Side-chain replacements in a minibinder against a halobacterial DUF7344 protein

The target is a DUF7344 domain-containing protein from Halobacteria.

Target sequence: MNEEFFWRDDQRTREVIRLMTQITQSISTENALEIVANSERRSVLTRLRDSENNVVTLNKLVDHITSENPPPEPAGVGRSEQIVLKLEHTHLPKLADIGLIEYDDRTDTVRYHPDERVEKLHQFVTTELE

Starting binder sequence: SARDYVRSLVREFRRKLRAARAAAGAGGAEEARRRKRRFFRRLREIFADSSDIQRLLDRLYRED

In silico complex, binder last:
């Protein structure tokens, strides 16, 4: 980046732009840790990472979480309903709040926006816990 | 808080490590010690700038 000639930016302006870019494009270590500390959110991240085009339906997320933790008794839909509720009311809002996903509740689709810090931490944690 | 999340990850790691150690023979004990050292080393690197987390990790490491 040339600070002197082509842009005629003062040093303060460049510094503000750099800081805003770091804040708006990077997720803090604490936020990344909050996301990866929960096993169900780690399962969501795995499914999103493995998706084509970074778009996954809610039902596919539920199926993935359920397959990793099969219930001892498959009767009824109580576990799947619990996972749907957690996704809609806890997991997806937390992921959306920090910019990792966008959730469209009209189509029940999730669009994934990968973050380098979250992906590195997620990969570390899954290697050690799985 | 970051401390609560660190405790949660360490607790889950310990549970998984105990299960893996119980499933393995004598070589499992050495592998478990190596995995513990690696896990805590890398987690300390992630929190290199936080003395509070560093002290927490040192305490949790010793409690095993």
């Amino acid at each position: 980046m040339n600070e002197e000639f082509f842009w005629r930016d003062d040093q303060r302006t460049r510094e503000v732009i750099r800081l805003m870019t770091q804040i708006t494009q990077s997720i803090s270590t604490e936020n990344a840790l909050e996301i990866v500390a929960n096993s169900e959110r780690r399962s969501v991240l795995t499914r999103l990472r493995d998706s084509e085009n970074n778009v996954v339906t809610l039902n596919k997320l539920v199926d993935h979480i359920t397959s990793e933790n099969p219930p001892p008794e498959p009767a009824g839909v109580g576990r799947s309903e619990q996972i749907v509720l957690k996704l809609e009311h806890t997991h997806l809002p937390k992921l959306a709040d920090i910019g990792l996903i966008e959730y469209d509740d009209r189509t029940d689709t999730v669009r994934y926006h990968p973050d380098e810090r979250v992906e590195k931490l997620h990969q570390f944690v899954t290697t050690e816990l799985e | 808080s970051a401390r609560d999340y660190v405790r949660s990850l360490v607790r889950e790691f310990r549970r998984k490590l105990r299960a893996a150690r119980a499933a393995a023979g004598a070589g499992g004990a050495e592998e478990a010690r190596r995995r513990k050292r690696r896990f805590f080393r890398r987690l300390r690197e992630i929190f290199a700038d936080s003395s509070d987390i560093q002290r927490l990790l040192d305490r949790l490491y010793r409690e095993d």

All structures and effects on binding are a model's predictions, plausible but unmeasured.

Y5F+R21A is made on the starting design, the first template (the best design so far). In helix 1, binder Tyr5 lies against target Leu33, Glu34 and Ala37 and hydrogen-bonds to Glu34, while binder Arg21 has no stable contact. The prediction is weaker binding. Phe5 loses Glu34, binder Leu9 loses packing, and binder Glu12 gives up its salt bridge to target Arg42, although new bridges form elsewhere. A ring with a polar group may suit position 5 better, but that replacement is not tested alone.

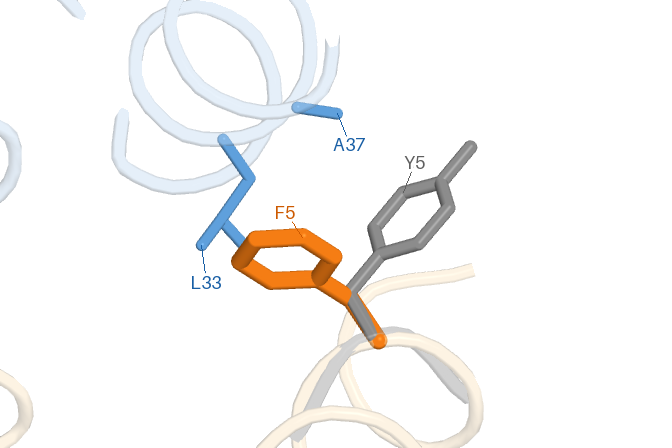
Y5F beside target Leu33 and Ala37, with the old binder laid onto the new pose (old side chain gray, new orange, target blue). Dashes in these pictures mark polar contacts in a single prediction; the description keeps to bonds found in a majority of the models.

F13M+K16Y alters binder Phe13, which touches target Glu128 and Leu129, and binder Lys16, which also touches Leu129. Adding this pair should weaken binding. Both new residues reach Leu129, but Met13 misses Glu128, and binder Arg35 loses its hydrogen bond to that residue's backbone. A looser hold on the target's C-terminal end may be responsible.

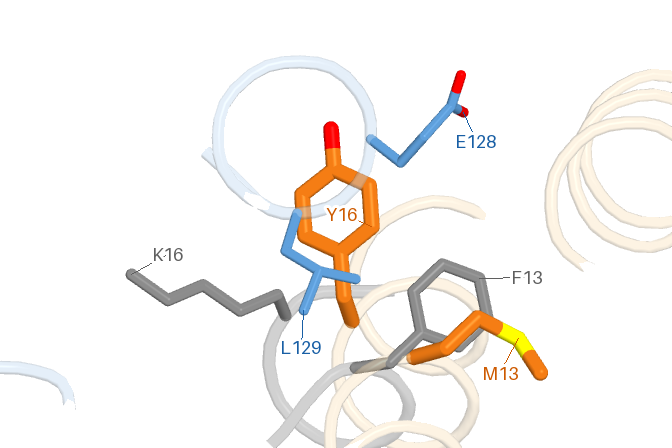
F13M+K16Y beside target Glu128 and Leu129.

F13Q+K16H+R38E changes the same two positions along with binder Arg38 in helix 2, which forms a salt bridge with target Glu128. If these replacements are made, the template is expected to remain by far the better binder. The variant cannot be placed reliably on the target. Plausibly, Glu38 repels Glu128 and glutamine is too polar to cover target Leu129.

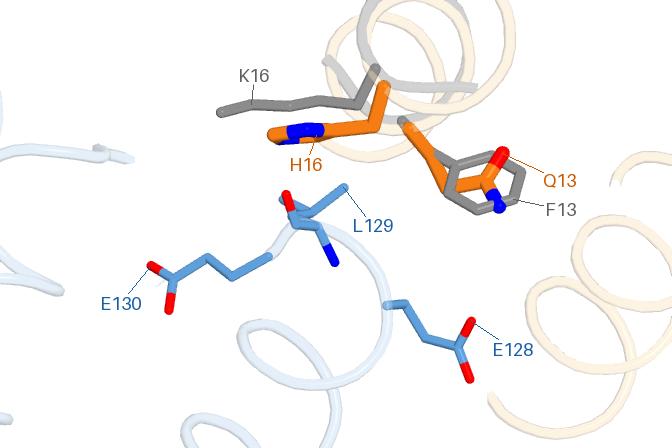
F13Q+K16H laid onto the template's pose, near target Glu128, Leu129 and Glu130.

L9Q+E12Q+K16R replaces binder Leu9, which rests on target Leu33, Ala37 and Val125, and binder Glu12 and Lys16, both against target Leu129. Glu12 also pairs with target Arg42. The predicted result is much weaker binding, with no dependable arrangement of the complex. A polar amide at position 9 probably suits its hydrophobic surroundings poorly, though the other replacements may contribute.

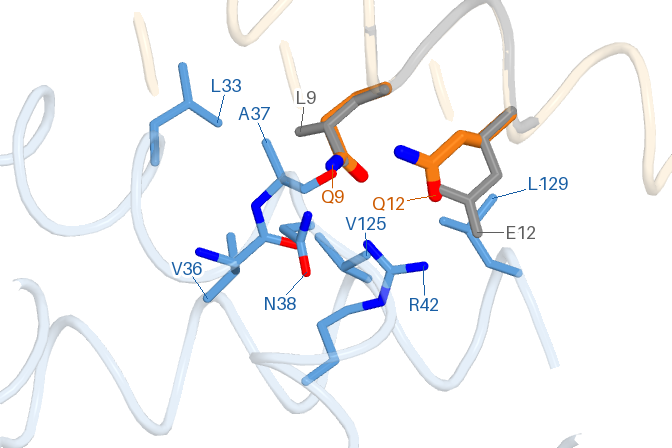
L9Q+E12Q laid onto the template's pose, near target Leu33, Ala37, Arg42, Val125 and Leu129.

S8K+K16R+R38Q involves binder Ser8, which grazes target Ala37, together with Lys16 on target Leu129 and Arg38 on target Glu128. These replacements should loosen binding. Arg16 adds a hydrogen bond to the Leu129 backbone, but Lys8 and Gln38 find no lasting partner and the binder's Glu12 bridge breaks. Binder Arg42 now pairs with Glu128, apparently without making up for the losses.

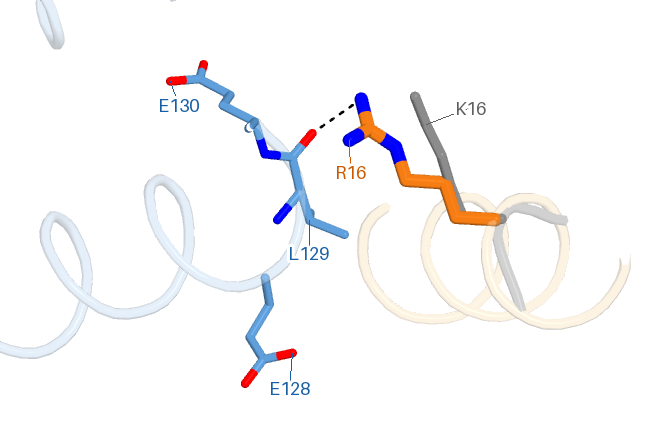
K16R near target Glu128, Leu129 and Glu130, with the old binder laid onto the new pose.

F13T+K16Q again changes binder Phe13 and Lys16, which share target Leu129. With this pair in place, the variant is predicted to fall far behind the template. Its position on the target is uncertain, so no contacts can be assigned. Threonine is short, polar and a poor helix former, and may leave the leucine uncovered.

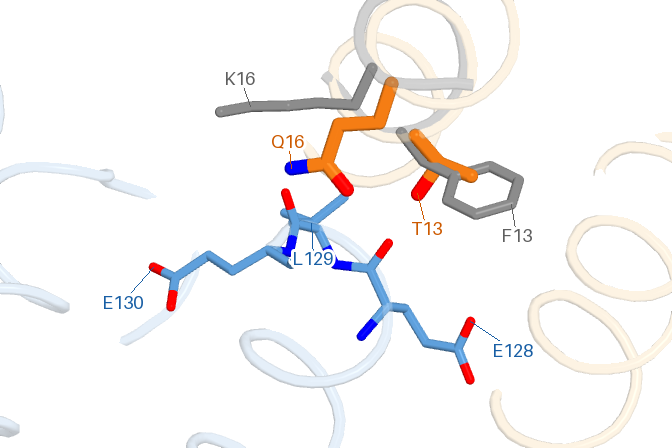
F13T+K16Q laid onto the template's pose, near target Glu128, Leu129 and Glu130.

E12D+R38K+R42I alters binder Glu12 and Arg38, which bridge to target Arg42 and Glu128 respectively, and the binder's own Arg42, which leans on target Phe124. The computed outcome is far worse, and no reliable binding mode emerges. Aspartate and lysine preserve charge but change reach and hydrogen-bond geometry, which may matter here. Their effect cannot be separated from that of the isoleucine.

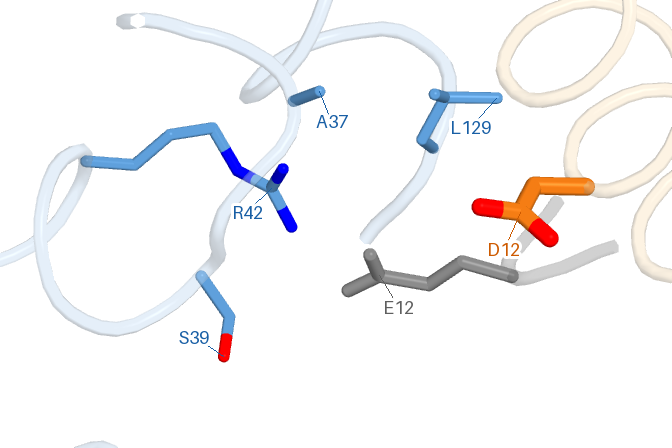
E12D with target Ala37, Ser39, Arg42 and Leu129.

F13Y+R42K makes conservative replacements at binder Phe13, beside target Glu128 and Leu129, and binder Arg42, on target Phe124. Introducing them should make binding weaker. Lys42 keeps Phe124, but Tyr13 touches only Leu129, and binder Arg35 again loses its bond to the target backbone. The added hydroxyl may be awkward in this nonpolar contact.

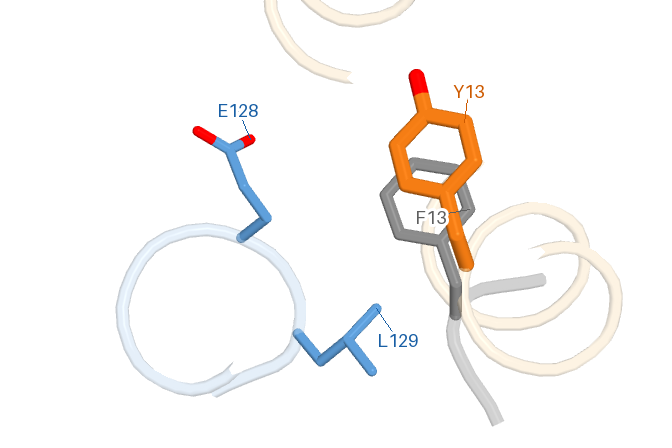
F13Y beside target Glu128 and Leu129.

E12D+L43R changes binder Glu12, which contacts target Arg42 and Leu129, and binder Leu43, which sits against target Phe124. If both are made, the template is expected to bind far better than the variant. The complex has no trustworthy geometry. Burying a charge beside Phe124 is a likely cost, although Asp12 is common to this variant and an earlier one that fares as poorly.

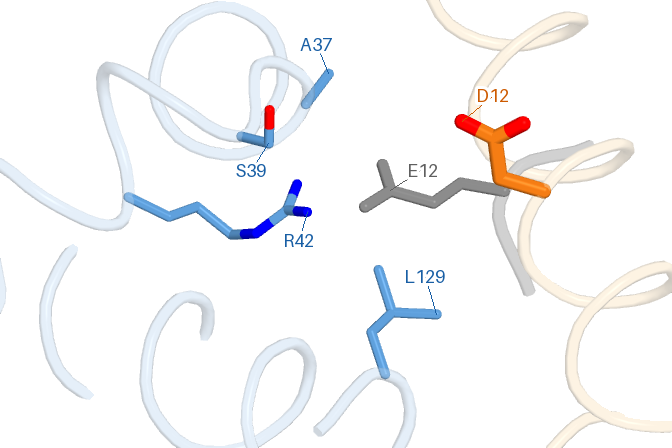
E12D laid onto the template's pose, near target Ala37, Ser39, Arg42 and Leu129.

F13L+A24G+L43M replaces binder Phe13, on target Glu128 and Leu129, binder Ala24, which has no regular contact, and binder Leu43, on target Phe124. The prediction is tighter binding, and this variant becomes the template. Leu13 retains only Leu129, Met43 stays on Phe124, and Gly24 remains out of contact. No new contact explains the gain, though the two hydrophobic replacements may simply fit their partners better.

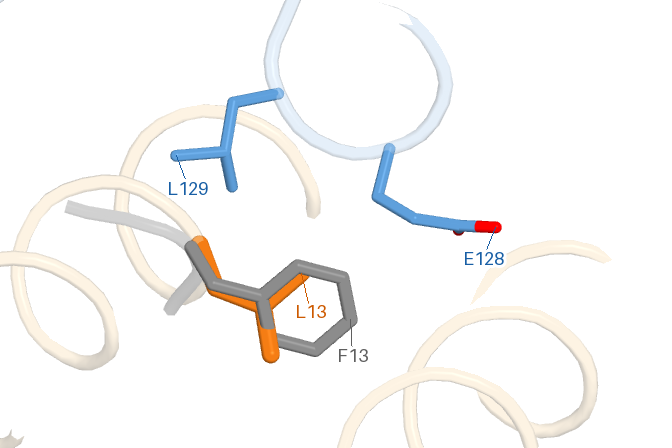
F13L beside target Glu128 and Leu129.

A2Y+R35N+M43V changes binder Ala2, next to target Glu30, Arg35, bonded to the backbone of target Glu128, and Met43, on target Phe124. Adding this set should weaken binding greatly. Tyr2 gains target Thr29 and Val43 still meets Phe124, but Asn35 no longer engages the target. The lost hydrogen bond and a short, beta-branched residue within helix 2 are both plausible causes.

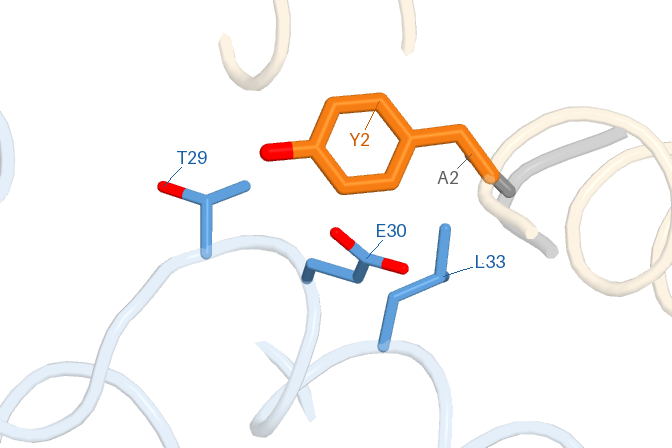
A2Y beside target Thr29, Glu30 and Leu33.

R38N+F39W alters binder Arg38, paired with target Glu128, and its neighbor Phe39, against target Phe124 and Glu128. If the pair goes in, the template is predicted to stay far ahead. Asn38 loses contact, and Trp39 touches target Phe124 and Leu129. Binder Arg42 takes over Glu128 while the binder's Glu12 bridge breaks. Asparagine seems too short and lacks the charge to stand in for arginine, and tryptophan may crowd the site.

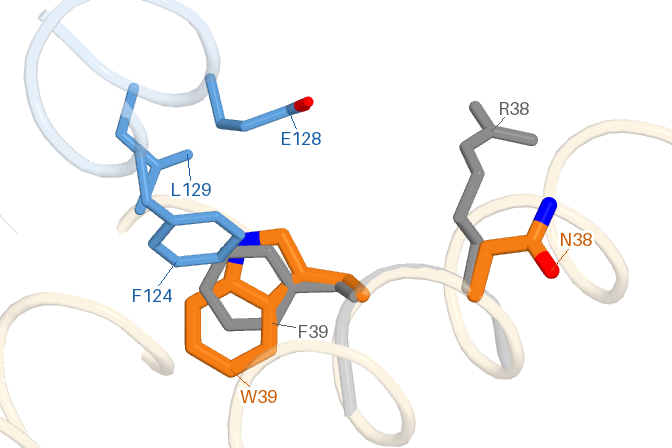
R38N+F39W near target Phe124, Glu128 and Leu129, with the old binder laid onto the new pose.

S1R+Y5N+E12Y replaces binder Ser1, which skims target Glu30, Tyr5, on target Leu33, Glu34 and Ala37, and Glu12, on target Arg42 and Leu129. The modelled outcome is much weaker binding, without a well-defined placement. Removing the ring at position 5 probably uncovers hydrophobic target surface, though the bulk of Tyr12 could also interfere.

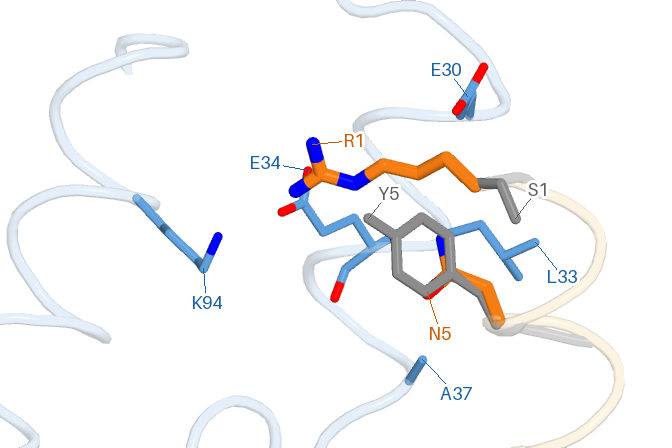
S1R+Y5N laid onto the template's pose, near target Glu30, Leu33, Glu34 and Ala37.

L9V+E12L+F39I changes binder Leu9, on target Ala37 and Val125, Glu12, on target Arg42 and Leu129, and Phe39, on target Phe124 and Glu128. Together these should make binding far weaker. The binder shifts, bringing Val9 to Phe124 and Leu129. Ile39 keeps the old partners and Leu12 keeps only Leu129, while binder Ala2 and Tyr5 part from target Glu30 and Glu34. Smaller, beta-branched residues at the center may seat the helices less well.

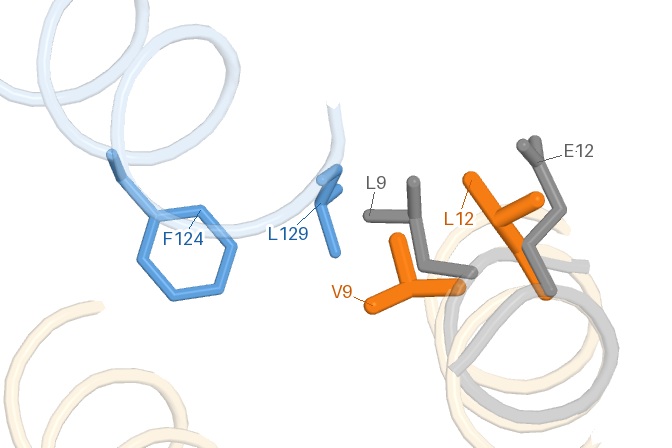
L9V+E12L near target Phe124 and Leu129, with the old binder laid onto the new pose.

Y5H+R42F replaces binder Tyr5, which covers target Leu33 and Ala37 and bonds to Glu34, and binder Arg42, on target Phe124. If both are made, the variant is expected to outperform the template, and it is carried forward. His5 keeps the packing without the hydrogen bond, and Phe42 reaches target Leu121 as well as Phe124. Binder Arg35 gains a salt bridge to target Glu128, and binder Lys16 trades target Leu129 for the Glu130 backbone. Wider hydrophobic coverage by Phe42 is a reasonable explanation, although it is not isolated.

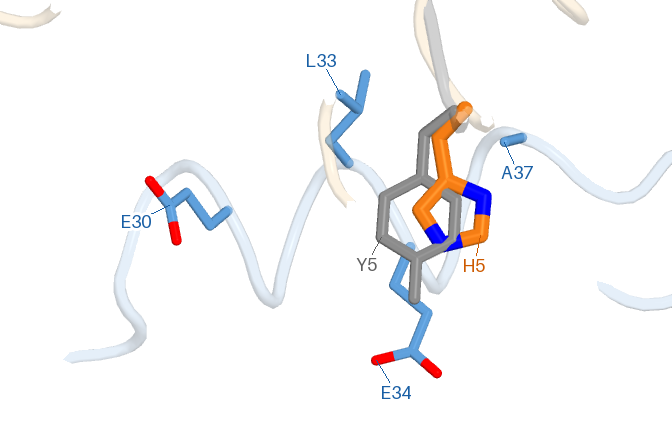
Y5H beside target Glu30, Leu33, Glu34 and Ala37.

H5Y+F47A+Y61R alters binder His5, on target Leu33, Glu34 and Ala37, Phe47, on target Thr29 and Leu33, and Tyr61, a helix 3 residue without stable contact. The prediction is stronger binding, making this the new template. Tyr5 now covers target Leu33, Val36 and Ala37, Ala47 only brushes Thr29, and Arg61 stays clear. Binder Ala2 and Val6 close on Leu33, while binder Leu9 leaves Leu33 and Ala37 and the Glu12 bridge is lost. Removing the bulky Phe47 may let the binder settle differently around Leu33.

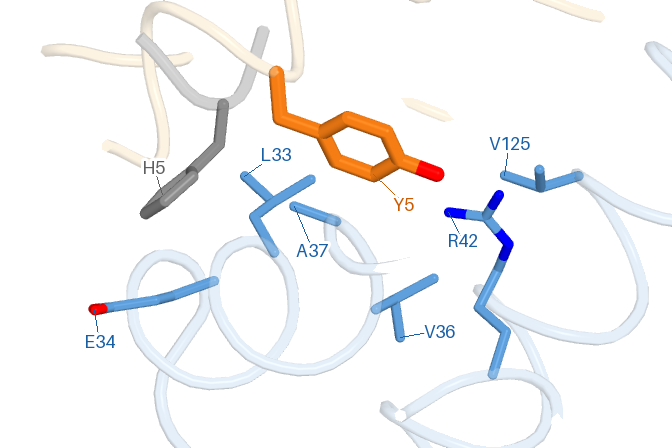
H5Y among target Leu33, Glu34, Val36, Ala37, Arg42 and Val125.

G28A+A48R changes binder Gly28, out of contact in helix 2, and Ala48, a loop residue that just reaches target Thr29. Adding them should leave binding about the same, so the template is kept. Ala28 makes no contact, and Arg48 comes near the like charge of target Arg117. Any repulsion seems mild, perhaps because the side chain can move aside.

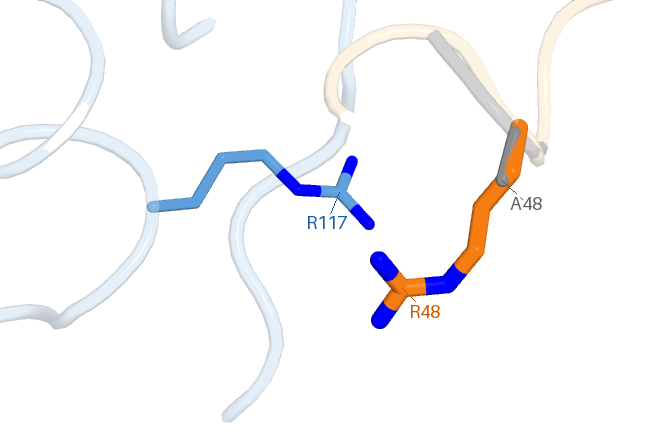
A48R beside target Arg117.

K16R+F42R+I53A replaces binder Lys16, on target Leu129, Phe42, on target Lys120, Leu121 and Phe124, and Ile53 of helix 3, on target Thr29 and Leu33. With these in place, the variant is predicted to bind far less well than the template. Arg16 adds a bond to the Leu129 backbone, but binder Arg42 keeps only Phe124, Ala53 loses contact, and binder Ile46 loses its backbone hydrogen bond with Thr29. Thinner packing on both hydrophobic patches is the likely cause.

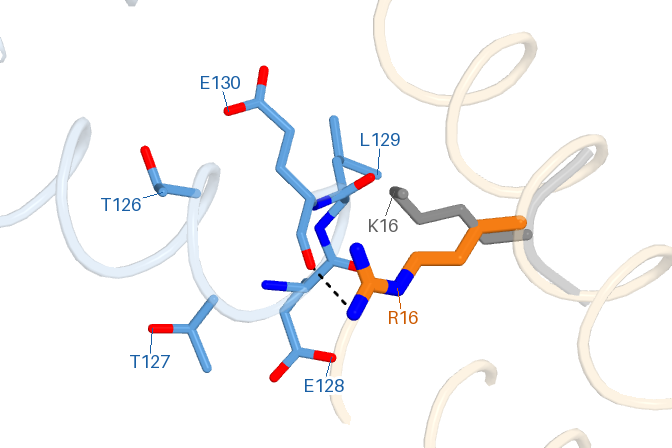
K16R near target Thr126 through Glu130, with the old binder laid onto the new pose.

F40Y+A48R+D49E involves binder Phe40, which has no lasting contact, Ala48, at the edge of target Thr29, and Asp49, which hydrogen-bonds to Thr29 and pairs with target Arg117. The computed outcome is essentially no difference, and the template stands. Glu49 keeps the salt bridge but not the hydrogen bond, and Tyr40 and Arg48 stay unengaged. New packing of binder Ala47 against Thr29 may offset the loss.

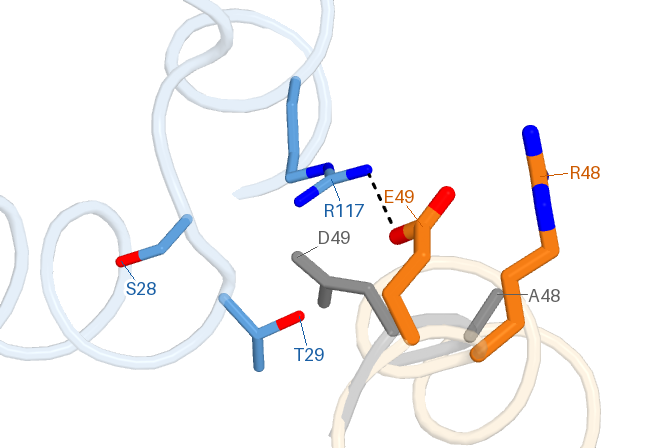
A48R+D49E beside target Ser28, Thr29 and Arg117.

The best design overall carries F13L+A24G+R42F+L43M+F47A+Y61R, with tyrosine restored at position 5. It is predicted to bind far better than the starting design, and its interface is modelled with confidence.

Final binder sequence: SARDYVRSLVRELRRKLRAARAAGGAGGAEEARRRKRRFFRFMREIAADSSDIQRLLDRLRRED

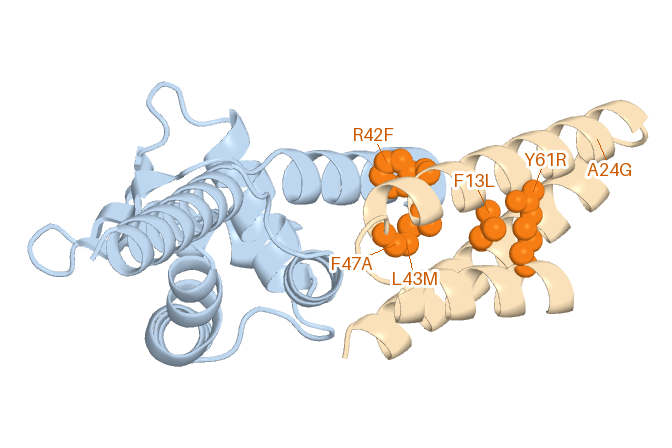
The whole final complex, with the target pale blue, the binder pale orange and side chains that differ from the start as orange spheres.

The predictions favor a binder that covers two hydrophobic patches on the target. Around target Leu33, Val36 and Ala37, they favor a ring with a polar group at binder position 5, tyrosine or histidine, supported by Ala2, Val6 and Ile53, while position 47 can be small. Around target Leu121, Phe124, Val125 and Leu129, they favor leucine at binder positions 9 and 13 and phenylalanine at 39 and 42, with Glu12 and Lys16 flanking Leu129.

At the edges, the favored side chains are polar. Binder Arg35 and Arg38 hold the backbone and carboxylate of target Glu128, an acid at binder position 49 pairs with target Arg117, and binder Ser50 bonds to target Glu30. The initial hydrogen bond to target Glu34 and salt bridge to target Arg42 appear dispensable.

The predictions disfavor polar or charged residues at binder positions 9, 13 and 43, beta-branched replacements at 9, 39 and 43, and giving up Glu12, Arg35, Arg38 or Ile53. Because every variant combines replacements, these preferences for individual positions remain inferences.